# Reading an interface edit by edit: a nanobody against FlbT

The target is the flagellar biosynthesis repressor FlbT from an unclassified Methylobacterium.

Target sequence: MPLRLTIKPQERLIINGAILRNGGSHTISLIVETQCQFLRESELVNESEADTPCKKICLTLQVLHLSEDPTEVTNLFFAQAVEVMRLLPSSAPFLLQIQEHLAAEQTYAAIKVGKQLMFHERDMLGSRKSSSAA

Starting nanobody: QVQLQESGGGLVQPGGSLRLSCAASGRIFFIKEMSWFRQAPGKEREFVAVARRSGGRTFYADSVQGRFTVSRDDAKNTVYLQMNSLKPEDTAVYYCAIRYLTYSGSDHEYWGQGTQVTVSA

The structures and the effects described here were all computed from models of the interface, not measured in an experiment.

## 1. S104G with G105L

In the S104G and G105L variant, predicted recognition of the target was far poorer. Both edits sit in CDR3. In the starting design, the binder's Ser104 packed against the target's Ile14, while its neighbor Gly105 only grazed Val63, Leu66 and Ser67. In the variant, neither position could be placed with confidence. One edit removed a side chain and the other added a bulky one, so the pair cannot say which did the harm. The starting design remained the incumbent.

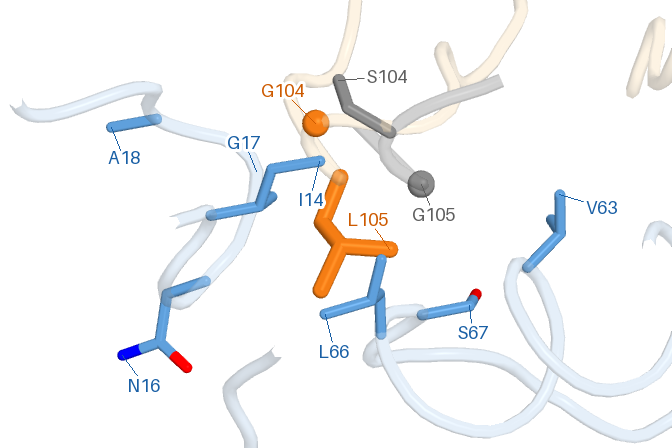
Close-up of S104G and G105L, laid onto the earlier design's pose, with the old side chains in gray, the new ones in orange and target residues including Ile14, Val63, Leu66 and Ser67 in blue. Dashes in these pictures mark polar contacts in a single prediction; the text goes by what most predictions agree on, which may be fewer bonds.

## 2. K32R with S54A

Against the incumbent, the K32R and S54A variant wins on predicted affinity. In CDR1, the binder's Lys32 had made only slight contact with the target's Glu72. Arg32 formed a salt bridge with Glu72 and hydrogen bonds to Ser67 and to the backbone of Asp69. Position 54, in CDR2, had no steady contact before or after. The likely reason is that arginine can pair with the acid and still hydrogen-bond to its surroundings, though the edits were not separated. Both were carried forward.

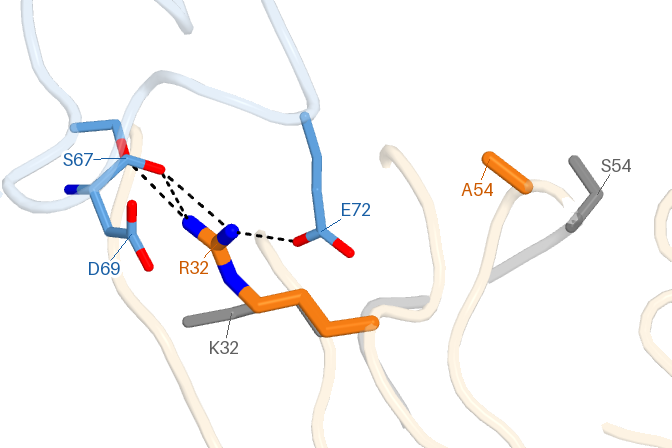
Close-up of K32R and S54A, with the target's Ser67, Asp69 and Glu72.

## 3. S104L with E109T

Computed S104L and E109T vs. the incumbent: positive for binding. The binder's Ser104 had packed on the target's Ile14 and hydrogen-bonded to the backbone of Gly17. Leu104 gave up that hydrogen bond but packed on Ile14, Ile19 and Leu44, a greasy patch built from two strand residues and one loop residue. Nearby, the backbone of the binder's Tyr103 gained a hydrogen bond to Gln62, while Ser106 lost its packing on Gly17. Position 109 touched nothing steadily in either design. A larger hydrophobic side chain probably suits this patch better than a small polar one. Both edits were kept.

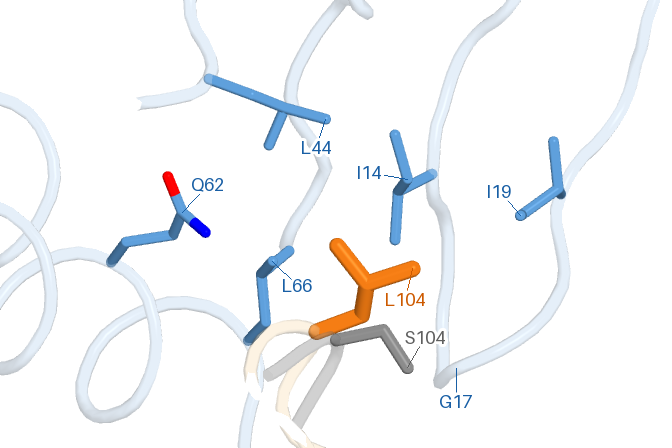
Close-up of S104L, with target residues including Ile14, Gly17, Ile19 and Leu44.

## 4. G105L

When G105L is introduced into the incumbent, predicted binding to the target is greatly weakened. The binder's Gly105 sat at the edge of the target's Val63, Leu66, Ser67 and Glu68, touching them only lightly. With leucine there, the position no longer had a confident placement. Hydrophobic neighbors might seem to invite a leucine, but glycine has no side chain at all, and the added bulk probably had no room. Here the edit stood alone, so the loss belongs to it. It was not kept.

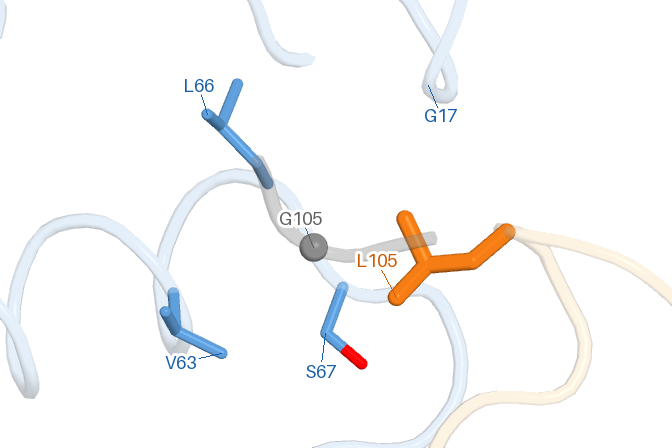
Close-up of G105L, laid onto the earlier design's pose, with the target's Gly17, Val63, Leu66 and Ser67.

## 5. R27N

The thing to know about R27N is that it is predicted to weaken the interaction with the target. Arg27, in the binder's CDR1, formed a salt bridge with the target's Glu47, a helix residue. Asn27 had no steady contact with the target. Asparagine is polar but carries no charge, so it cannot replace an ionic pair, and that is the likely cause of the loss. The incumbent kept its arginine.

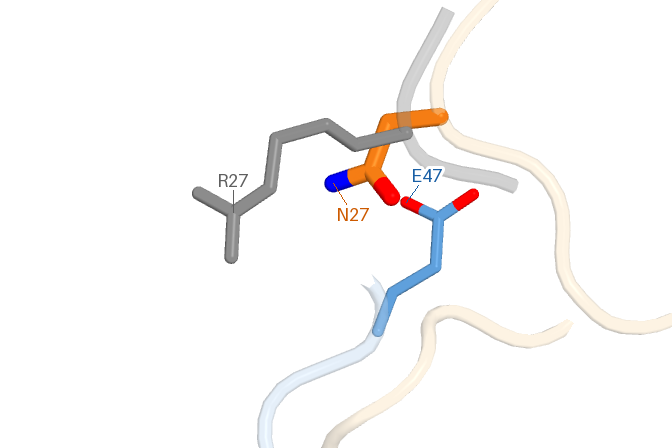
Close-up of R27N, with the target's Glu47.

## 6. F30Y

F30Y is likely an improvement, according to the model. The binder's Phe30, in CDR1, had packed on the target's Glu72 and Leu76. Tyr30 kept the contact with Glu72 but lost the one with Leu76. Elsewhere in the binder, Phe29 gained packing on Leu59, while Leu101 lost its contact with Val63. That is a mixed ledger, and it does not fully explain the gain. One plausible contribution is that tyrosine keeps the aromatic ring while adding a polar hydroxyl, which may be more at ease beside a charged residue. The edit was carried forward.

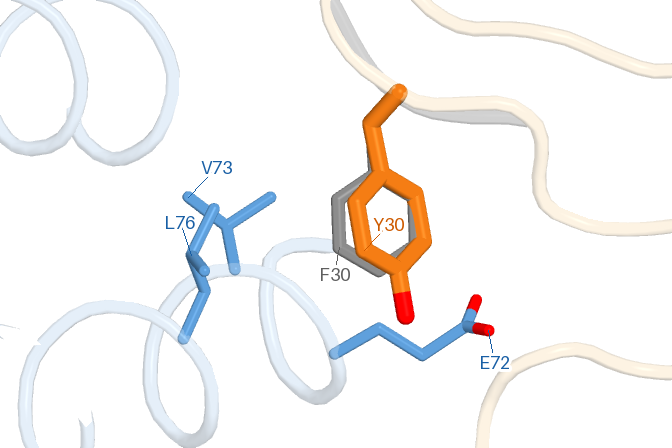
Close-up of F30Y, with the target's Glu72, Val73 and Leu76.

## 7. Y30V with Y103L

In the Y30V and Y103L variant, predicted recognition of the target was much poorer. Val30 lost the contact that the binder's Tyr30 had made with the target's Glu72, and Ala54 in CDR2 let go of the same glutamate. In CDR3, Leu103 still packed on Glu47 and Leu59, as Tyr103 had, but the backbone hydrogen bond from this position to Gln62 was gone. Valine is smaller than tyrosine and has no aromatic ring, which may account for the lost contact at position 30. How much each edit cost cannot be told from the pair. The incumbent stood.

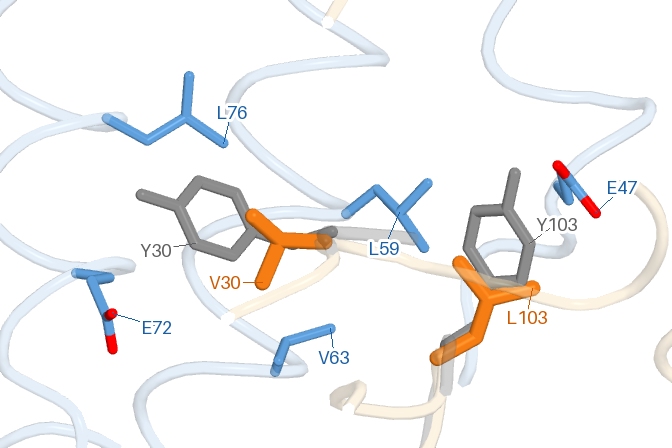
Close-up of Y30V and Y103L, with the target's Glu47, Leu59, Val63, Glu72 and Leu76.

## 8. G105R

Against the incumbent, the G105R variant loses heavily on predicted affinity. Arg105 did find partners: it hydrogen-bonded to the backbone of the target's Asn16 and packed on Gly17. It also replaced the light touches that the binder's Gly105 had made on Val63, Leu66, Ser67 and Glu68, and the neighboring Tyr103 lost its backbone hydrogen bond to Gln62. The new contacts evidently did not pay for the change; a long side chain was probably too much for a spot occupied by glycine. The edit was dropped.

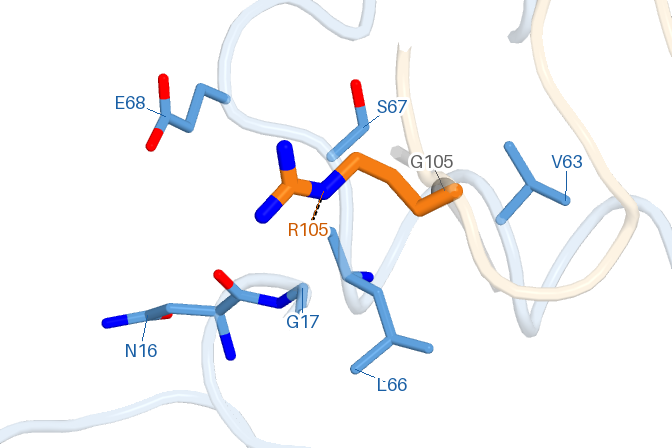
Close-up of G105R, with target residues including Asn16, Gly17, Val63 and Ser67.

## 9. G105H

Computed G105H vs. the incumbent: strongly negative for binding. On contacts at the site alone, it looks attractive. His105 packed on the target's Val63 and Ser67 and hydrogen-bonded to Ser67, where the binder's Gly105 had barely reached. But two hydrogen bonds vanished elsewhere: the one from Arg32 to the backbone of Asp69, and the one from the backbone of Tyr103 to Gln62. The histidine's bulk probably disturbed the fit around it. Local gains can cost more than they bring. The incumbent was unchanged.

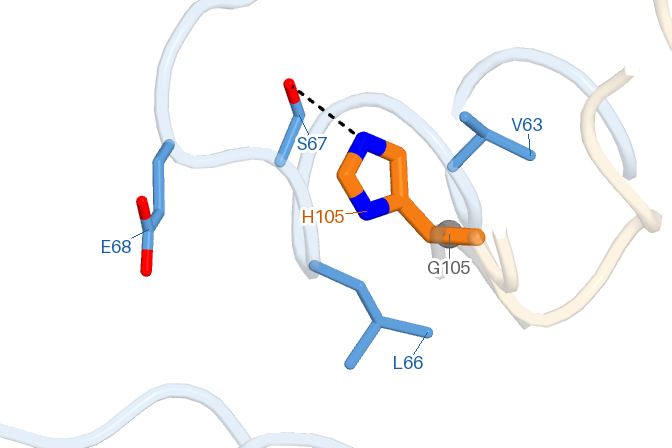
Close-up of G105H, with the target's Val63, Leu66, Ser67 and Glu68.

## 10. F29Q

When F29Q is introduced into the incumbent, predicted binding to the target is severely weakened. The binder's Phe29, in CDR1, had packed on Leu59, Thr60, Val63 and Leu76, all on the target's helices. Gln29 kept only Val63. The whole pose shifted, and the binder's Tyr103 picked up a contact with Asn46. Glutamine is polar, so it is likely a poor substitute for an aromatic side chain in a largely hydrophobic setting. Phenylalanine stayed.

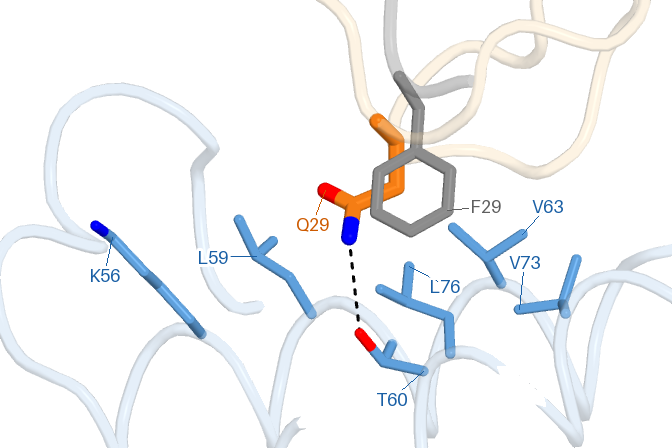
Close-up of F29Q, with target residues including Leu59, Thr60, Val63 and Leu76.

## 11. L104W

The thing to know about L104W is that it is predicted to leave the interaction with the target about as it was. In CDR3, the binder's Leu104 had packed on the target's Ile14, Ile19 and Leu44. Trp104 stayed on the two isoleucines but lost Leu44. Tryptophan is also large and hydrophobic, which probably explains why the swap cost so little. With no gain to justify it, the edit was not adopted.

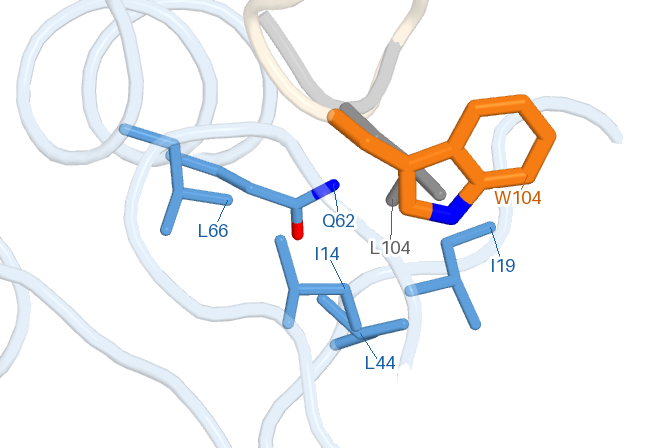
Close-up of L104W, with target residues including Ile14, Ile19 and Leu44.

## 12. L104F with S106N

L104F with S106N is likely a wash, by the model's reckoning. The binder's Phe104 packed on the same three target residues as Leu104: Ile14, Ile19 and Leu44. Two places along CDR3, Ser106 had only brushed Gly17, whereas Asn106 packed on it and hydrogen-bonded to its backbone. Against that, the binder's Phe29 lost its contact with Leu59. Phenylalanine keeps the hydrophobic character of position 104, which fits the small net effect, but the pair could also hide opposing contributions. The incumbent was retained.

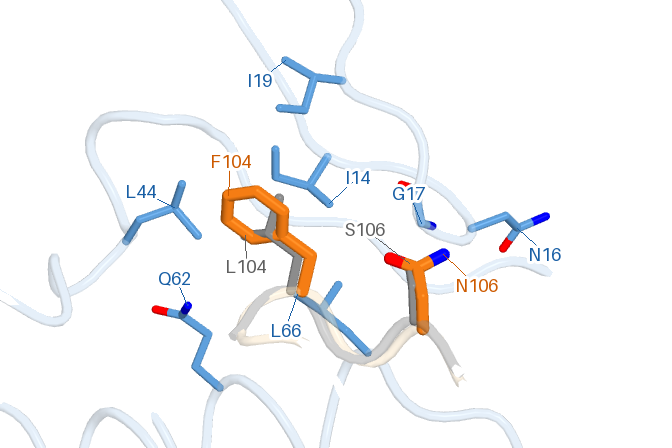
Close-up of L104F and S106N, with target residues including Ile14, Gly17, Ile19 and Leu44.

## 13. R32K with Y103E

In the R32K and Y103E variant, predicted recognition of the target was poorer. Lys32 still packed on the target's Glu72, but it lost the salt bridge there and the hydrogen bond to the backbone of Asp69 that the binder's Arg32 had made. Glu103 kept the backbone hydrogen bond to Gln62 and gained one from its side chain to the backbone of Glu47, yet it lost Leu59. It also put a negative charge close to that of Glu47, and the binder's Arg27 lost its salt bridge with the same residue. Repulsion between like charges is a plausible factor, but the two edits cannot be separated. Neither was kept.

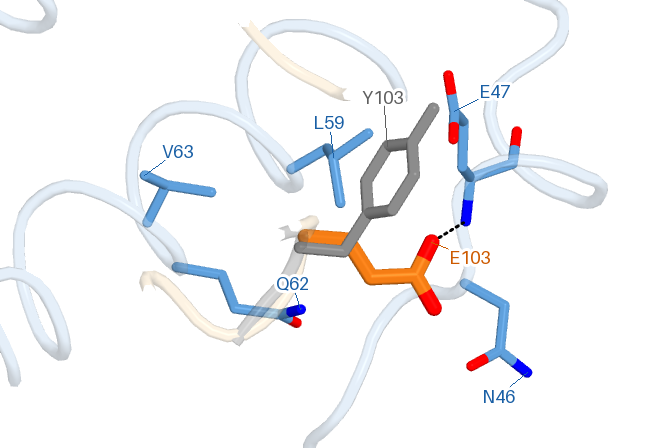
Close-up of Y103E, with the target's Asn46, Glu47, Leu59, Gln62 and Val63.

## 14. Y30R with R32N

Against the incumbent, the Y30R and R32N variant loses badly on predicted affinity. The binder's Tyr30 had packed on the target's Glu72, and Arg32 had held the same residue by a salt bridge while hydrogen-bonding to the backbone of Asp69. After the edits, neither position had a confident placement. The variant still had an arginine in this part of CDR1, but at 30 rather than 32, and Asn32 has no charge to offer Glu72. That may be part of the story, though the pair does not assign blame. The incumbent held.

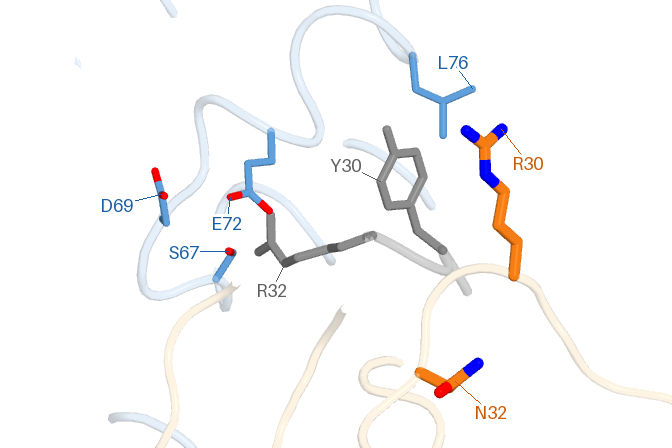
Close-up of Y30R and R32N, with the target's Ser67, Asp69, Glu72 and Leu76.

## 15. L104M with G105D

Computed L104M and G105D vs. the incumbent: strongly negative for binding. The binder's Leu104 had covered the target's Ile14, Ile19 and Leu44, and Gly105 had lightly touched Val63, Leu66, Ser67 and Glu68. Neither replacement could be placed with confidence. Aspartate adds both a side chain and a negative charge near the target's Glu68, a likely source of trouble, but the contribution of methionine remains unknown. Both edits were discarded.

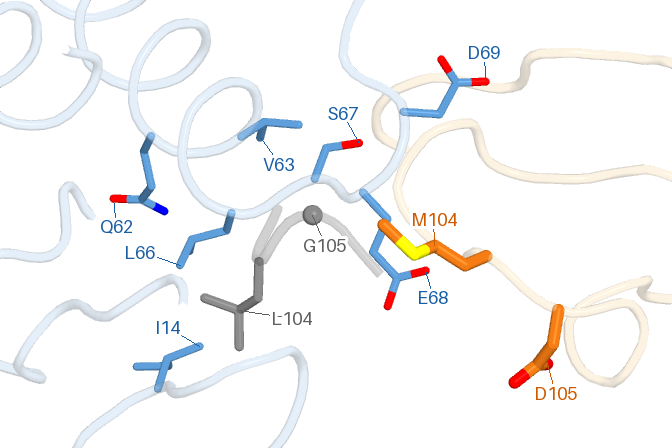
Close-up of L104M and G105D, laid onto the earlier design's pose, with target residues including Ile14, Val63, Leu66 and Glu68.

## The best design

The overall best is the F30Y variant, which also carries K32R, S54A, S104L and E109T. It is predicted to bind far better than the starting nanobody, and its modelled interface is confident.

Final nanobody: QVQLQESGGGLVQPGGSLRLSCAASGRIFYIREMSWFRQAPGKEREFVAVARRAGGRTFYADSVQGRFTVSRDDAKNTVYLQMNSLKPEDTAVYYCAIRYLTYLGSDHTYWGQGTQVTVSA

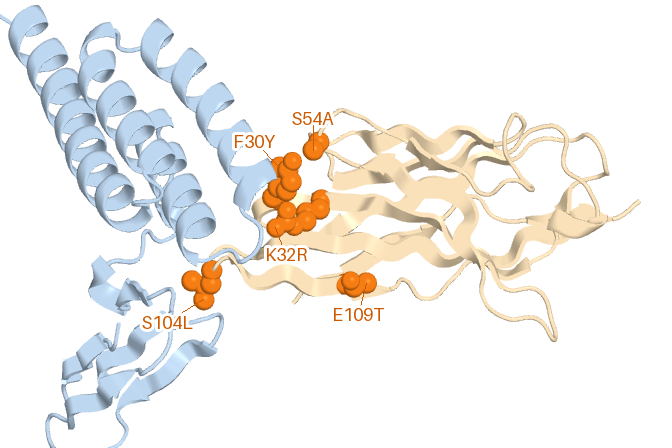
The whole final complex, with the target in pale blue, the binder in pale orange and the side chains that differ from the start shown as orange spheres.

## What this target wants from a binder

The predictions favor a binder that joins a hydrophobic core to well-placed positive charge. At position 29, they favor phenylalanine over glutamine, set against the target's Leu59, Thr60, Val63 and Leu76. At 104, they favor a large hydrophobic side chain against Ile14, Ile19 and Leu44: leucine and tryptophan came out about equal, and phenylalanine appeared to serve too, though it was tried only alongside another edit.

The target's acids call for arginine. Arg27 pairs with Glu47, and losing that charge was costly. Arg32 reaches Glu72 and the backbone of Asp69; lysine and asparagine looked worse there, but always with a second edit in play. Tyrosine at 30 was preferred to phenylalanine, while valine and arginine appeared only in losing pairs. Tyrosine at 103 is the safest choice on similar, equally tentative evidence.

Above all, leave Gly105 alone. Leucine, arginine and histidine each cost a great deal there by themselves, even when they made new contacts. Avoid bulk at that position, be wary of negative charge near Glu47, and do not judge an edit by its local contacts alone.